# Editing a minibinder against a bacterial MazG catalytic core protein

The target was a bacterial protein containing the putative catalytic core domain of the NTP pyrophosphohydrolase MazG: MRTMPAVNQVASDQSQILPFQERVQPWMMACFGQAIADDRIERNHRFLEEALELVQACGCTREECLQLVDYVFGRAVGEPPQEAGGVMVTLAALCLANGLDMHDAGEIELSRVWGKIEQIRAKQAAKPRGSVLPVAPSYSAVEEDRDKP

The starting design was a 78-residue minibinder: NSGYTVEEQLRMIAEKVFGESKYASEVTPEDIDELVELSLRMLKKYGMTVEQMKAVLENLAENNPIAEVIAIFRKMLQ

The two are predicted to dock like this:
């Protein structure tokens, strides 16, 4: 019975492994649970933050990002399925331009974040639901409003 | 060389995690049996290790009775 460790056999079944997107689900359950995983506002914030970190690492400037924000939000809203596809295509192109393997980077990162569950859970627990920022929003937007004449 | 099978490990984990949770009074042997079976299917479907499944169960048990975790796994396995 114990001559075939299930862990090794599961790892060797690569040809039947689900798409990357599906394999993210159990990690979300380990870190957040169903309610936080299904929070679409939280999902927007985490995706946008990571996308901004990527372009920053690739040499995009703050000023370029701000110009693109104004450009995008000054136009009609697109359709999520089409925009999600556009994100995939442009991410692949960005990775090619930077000598990166998009899928390898994704696999490495998913493996890495499985090893950081406690840290990730602690960070989420310190943050109120709906916050854009990784720490509790105390008065960032409100203080900026108060500083206006 | 004579460790526990994956199923035996999952059963030990499930019994410990839910037996120590604030919902321990809701645990039945039938729920443990079902959760172990679903957990085996999760390992296969998602390519997970036992250690990763342990982390899932530990997190979900904090705020969910075992019956709700079973429902979550059934939905993920559809």
């Amino acid at each position: 019975m114990r001559t075939m460790p299930a862990v090794n056999q599961v790892a060797s079944d690569q040809s039947q492994i689900l798409p990357f997107q599906e394999r993210v689900q159990p990690w979300m359950m380990a870190c957040f649970g169903q309610a936080i995983a299904d929070d679409r506002i939280e999902r927007n914030h985490r995706f946008l933050e990571e996308a901004l970190e990527l372009v920053q690492a690739c040499g995009c400037t703050r000023e370029e990002c701000l110009q693109l924000v104004d450009y995008v939000f000054g136009r009609a809203v697109g359709e999520p399925p089409q925009e999600a596809g556009g994100v995939m295509v442009t991410l692949a192109a960005l990775c090619l331009a930077n000598g990166l393997d998009m899928h390898d980077a994704g696999e490495i990162e998913l493996s890495r974040v499985w090893g950081k569950i406690e840290q990730i859970r602690a960070k989420q627990a310190a943050k109120p639901r709906g916050s854009v920022l990784p720490v509790a929003p105390s008065y960032s937007a409100v203080e900026e409003d108060r500083d206006k004449p | 060389n004579s460790g526990y099978t994956v199923e035996e490990q999952l059963r030990m984990i499930a019994e410990k995690v839910f037996g120590e949770s604030k919902y321990a009074s809701e645990v039945t042997p039938e729920d443990i049996d079902e959760l172990v079976e679903l957990s085996l299917r999760m390992l296969k479907k998602y390519g997970m290790t036992v250690e990763q499944m342990k982390a899932v169960l530990e997190n979900l048990a904090e705020n969910n009775p075992i019956a709700e975790v079973i429902a979550i796994f059934r939905k993920m396995l559809q």

The target's site comprised a loop around L18, a largely helical stretch from E22 to A35, and a helix bearing W114 and R121. The binder met it with helices 2, 3 and 4. All structures and outcomes here were computed from predicted interfaces, not measured.

## 1. N59Y

Binder N59, in helix 3, hydrogen-bonded to target R121 and the backbone of M29 and A30. With tyrosine there, computed binding went down sharply, and no reliable placement emerged. The ring probably could not fit where the small amide reached the backbone.

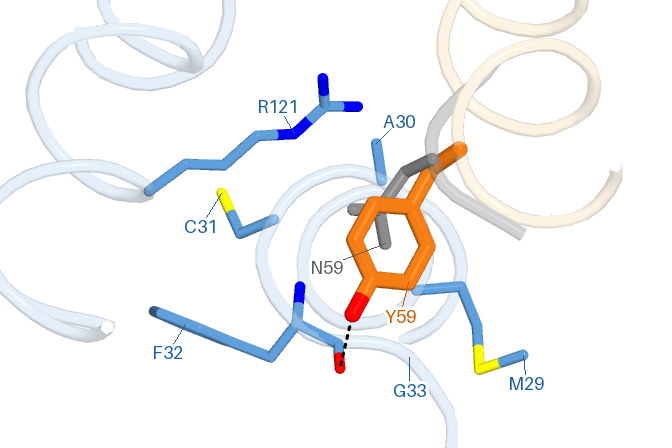
N59Y near target M29, A30 and R121, with the old side chain gray, the new one orange and target residues blue. Here and below, any dashes link polar atoms that lie close in one sampled model; the text counts only contacts that most of the models share.

## 2. M48F

M48, in the loop before binder helix 3, rested against target P26. Phenylalanine was predicted to be very harmful and left the binding mode uncertain. Both residues are hydrophobic, so shape was the likelier problem: methionine can bend where a ring cannot.

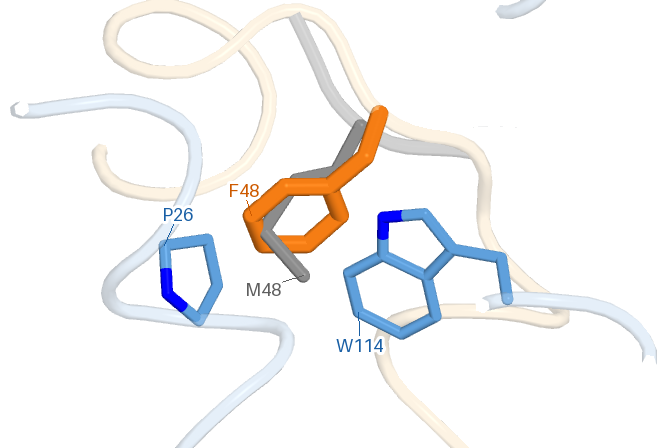
M48F, with the variant overlaid on the earlier design's pose, beside target P26 and W114.

## 3. L43V/V56E/L60N

In the binder, L43 had no consistent target contact, V56 lay against target P26, M29 and A30, and L60 met M29. The variant was far inferior by the score and could not be docked convincingly. Putting a charge and an amide against a nonpolar patch was plausibly costly, though no edit was tested alone.

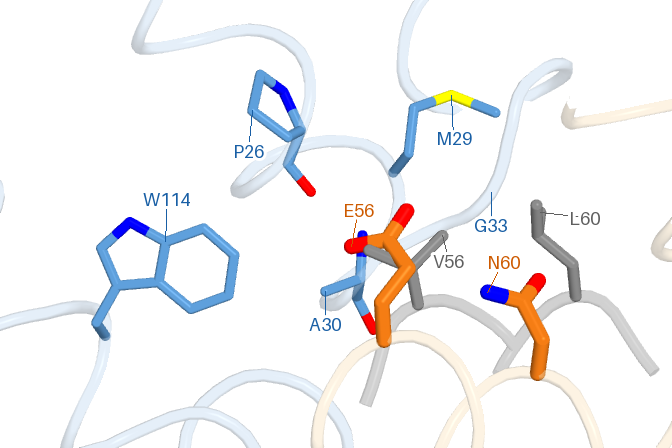
V56E and L60N, with target P26, M29, A30, G33 and W114.

## 4. K45M

Binder K45, in helix 2, leaned on target L18. The methionine variant was predicted to bind more tightly and became the current lead. M45 kept the contact and added a backbone-to-backbone hydrogen bond with L18. An uncharged, flexible side chain may have settled better against leucine, bringing the main chains together.

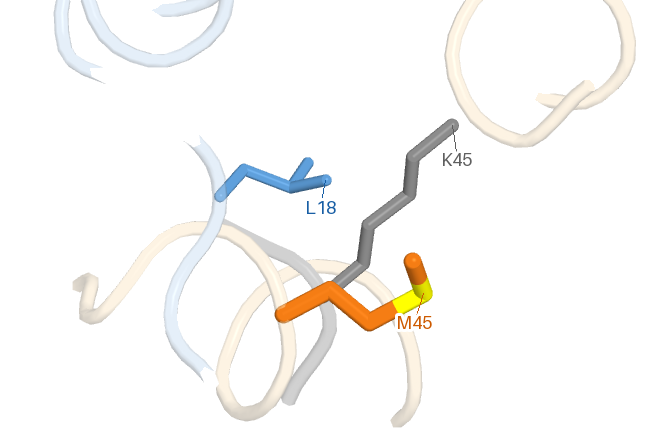
K45M beside target L18.

## 5. N63E

N63, in binder helix 3, had no lasting contact with the target. Computed binding was about the same with glutamate, and the edit was not kept. E63 found no steady partner either.

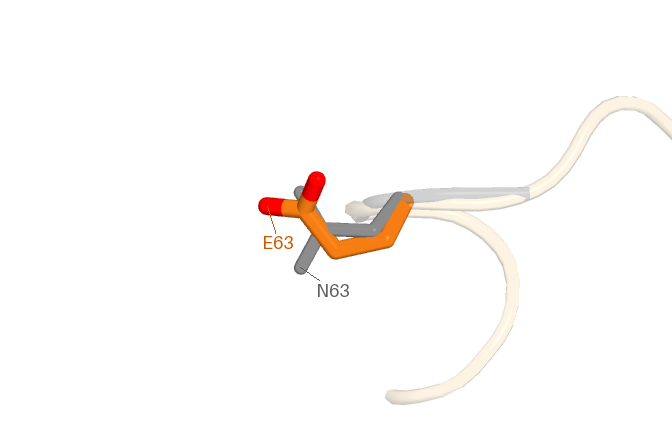
N63E, with no target residue near enough to draw.

## 6. M48Y

In the current lead, binder M48 touched both P26 and W114 of the target. Tyrosine was computed to be strongly unfavorable, with no trustworthy pose. Taken with phenylalanine, this suggested that the space suited a flexible chain better than an aromatic ring.

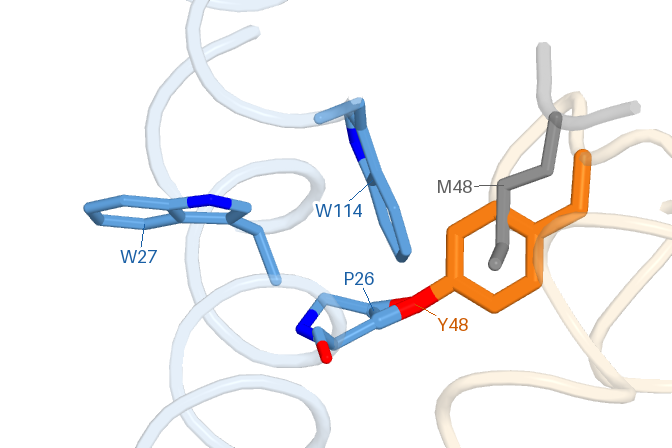
M48Y among target P26, W27 and W114.

## 7. M45W/N59Q/I72T

Binder M45 held target L18, N59 hydrogen-bonded to R121 and the M29 backbone, and I72 in helix 4 contacted Q34. This variant was predicted to bind more weakly and was set aside.

W45 still touched L18 but lacked the backbone bond. Q59 kept R121 and bonded to the backbone of F32 instead of M29, while T72 only grazed Q34. The binder shifted, separating its V56 from target P26 and its L60 from M29. The larger residues may have displaced it, but their effects could not be separated.

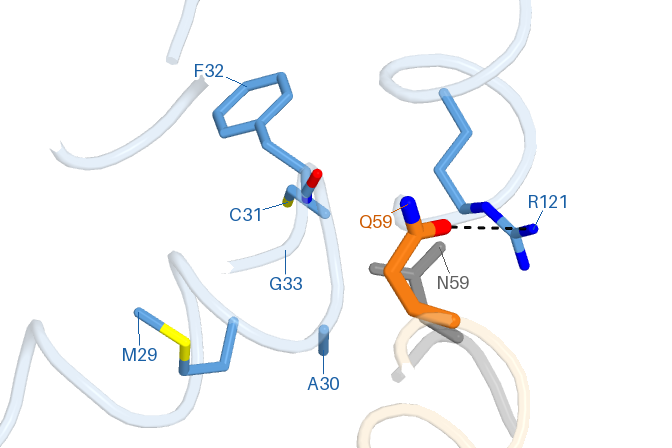
N59Q, with target M29 through G33 and R121.

## 8. I72M

Binder I72 sat against target Q34. Methionine was predicted to be helpful, and this variant became the current lead. M72 itself made no consistent target contact, but binder N59 gained a hydrogen bond to the target's F32 backbone. The benefit may have been indirect, through a small adjustment in how the helices sat.

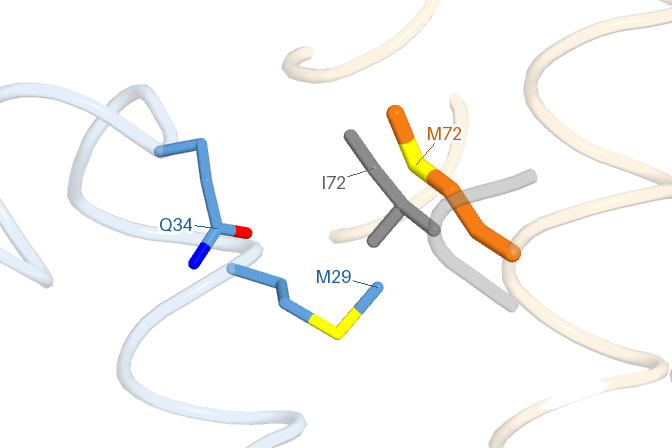
I72M near target M29 and Q34.

## 9. K44R

K44, in binder helix 2, only brushed target Q16 and I17. Arginine left the score essentially unchanged and was not adopted. It made the same marginal contacts, as might be expected when one long, positive side chain replaces another at the rim.

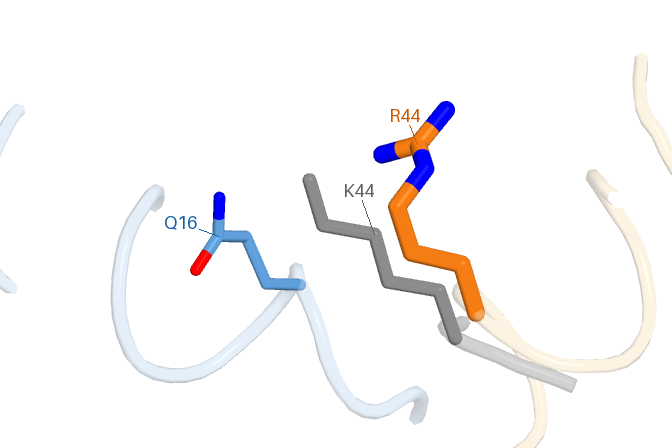
K44R near target Q16.

## 10. Y46F/N59F/E62D

Binder Y46 lay across target L18, E22, R23 and P26. N59 hydrogen-bonded to R121 and the backbone of M29 and F32, and E62 formed a salt bridge with R121. Computed binding fell steeply for the triple variant.

F46 lost R23, F59 made only packing contacts, and the shorter D62 no longer reached R121. Binder L60 also left target M29. The loss of polar interactions probably mattered, consistent with N59Y, although the cost could not be pinned on one edit.

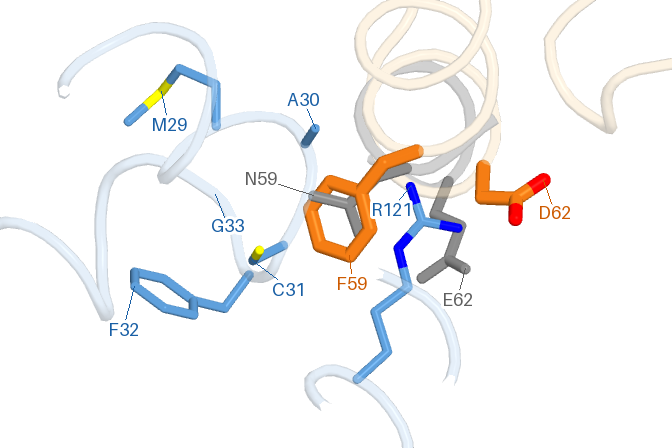
N59F and E62D, with target M29 through G33 and R121.

## 11. V17L/A55Y/N63E

Binder V17, in helix 1, and N63 had no steady target contacts, while A55 in helix 3 just skimmed target A30 and I117. The combination was superior by the score, and all three edits entered the current lead.

Y55 spread over target I117, E118 and R121, and its backbone hydrogen-bonded to R121. E63 now bonded to the Q34 backbone, while L17 made no steady contact. Binder E58 gained a salt bridge with R121, N59 traded its F32 backbone bond for one to A30, and V56 lost contact with target W114. Tyrosine covering the second target helix was an attractive explanation, especially as N63E alone had been neutral, but it was not isolated.

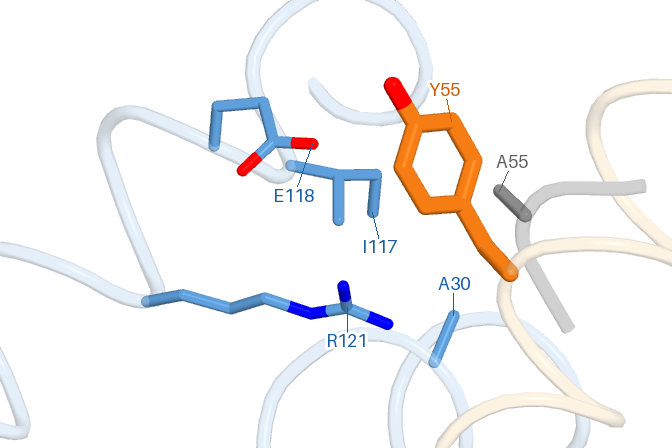
A55Y, with target A30, I117, E118 and R121.

## 12. Q52N

Q52, in binder helix 3, rested on target W114. Shortening it was predicted to be harmless but no real gain, so glutamine stayed. N52 still reached W114, and binder N59 regained its bond to the target's F32 backbone. Either amide apparently served here.

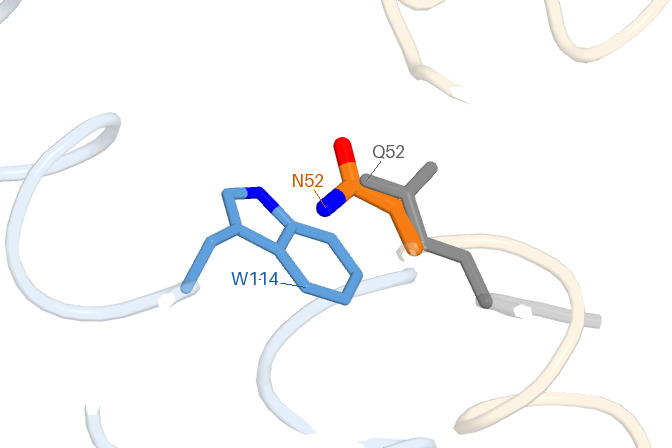
Q52N beside target W114.

## 13. Y46L

Binder Y46 covered target L18, E22, R23 and P26. The leucine variant was predicted to bind more weakly and was dropped. L46 touched the same residues, but binder V56 lost target M29. The smaller side chain may have filled this broad surface less well, though the contacts explained little.

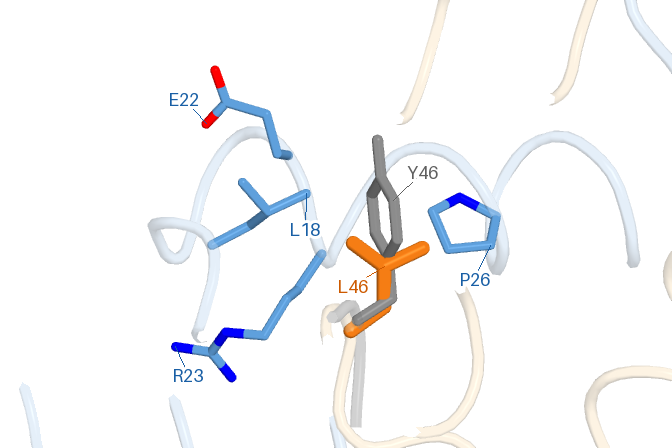
Y46L, with target L18, E22, R23 and P26.

## 14. M45K/Y55A/M72I

Binder M45 engaged target L18, Y55 covered I117, E118 and R121, and M72 lightly touched M29 and Q34. Restoring the starting residues was computed to be highly unfavorable.

K45 gained a salt bridge with target E22 but lost the L18 backbone bond. A55 kept only its backbone bond to R121, and I72 remained marginal. The pose shifted, and binder Y46, M48 and V56 lost target R23, W114 and M29, respectively. The new salt bridge and a little fresh packing elsewhere evidently did not offset the combined losses.

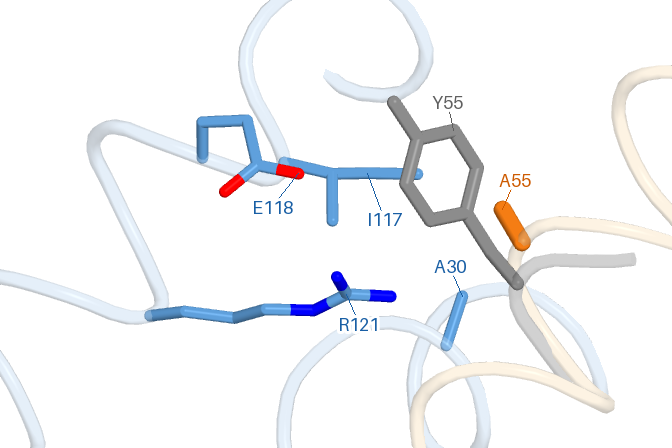
Y55A, with target A30, I117, E118 and R121.

## 15. M45Y

Binder M45 both touched target L18 and bonded to its backbone. With tyrosine, computed binding went down, so methionine stayed. Y45 kept the packing but not the bond, and binder Y46 lost target R23. Of the residues tried here, only methionine supported that bond, perhaps because it was both uncharged and slender.

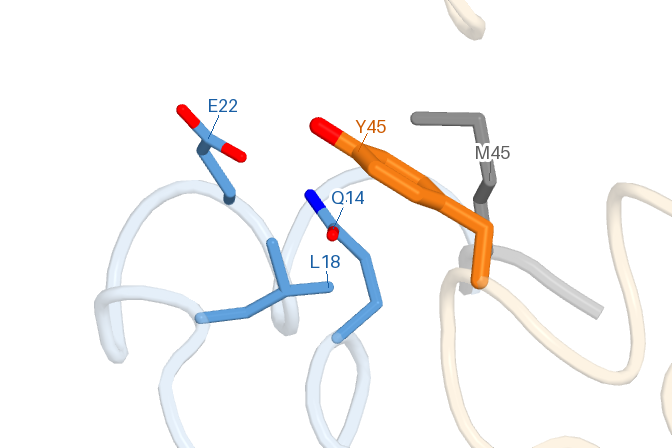
M45Y near target Q14, L18 and E22.

## 16. F73L

F73, in binder helix 4, made only glancing contact with target M29. Leucine made no appreciable difference to predicted binding and was not kept. L73 had no steady target contact, suggesting that the ring had contributed little there.

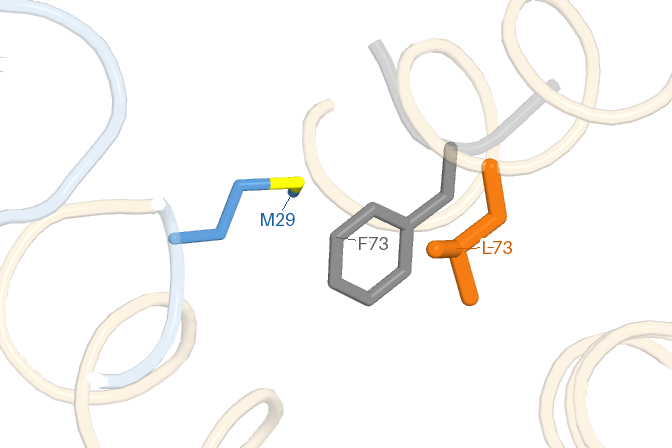
F73L near target M29.

## The final design and what the target wants

The best design was variant 11, carrying V17L/K45M/A55Y/N63E/I72M: NSGYTVEEQLRMIAEKLFGESKYASEVTPEDIDELVELSLRMLKMYGMTVEQMKYVLENLAEENPIAEVIAMFRKMLQ

It was far superior to the start by the score, and its interface was predicted with confidence.

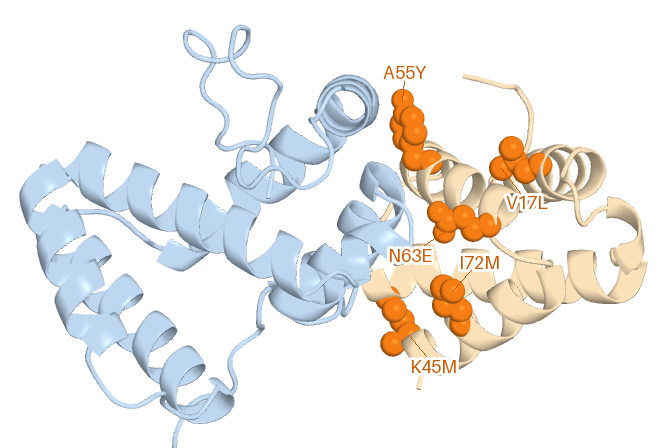
The final complex, with the target pale blue, the binder pale orange and side chains that differ from the start as orange spheres.

The predictions favored a nonpolar center, with binder V56, L60 and M76 around target M29 and flexible M48 against P26 and W114. On one flank, they favored methionine at binder position 45, allowing the backbone bond to target L18, and tyrosine over leucine at 46. On the other, the best design laid Y55 across target I117, E118 and R121, with E58 supplying a negative partner for R121. Binder position 59 appeared to need a small amide that could bond to the target backbone at M29 and A30. Methionine was preferred at 72 despite little direct contact, while 44, 52, 63 and 73 tolerated the substitutions tried.

The predictions argued against aromatic rings at binder positions 45, 48 and 59 and, less certainly, against polar residues at 56 and 60.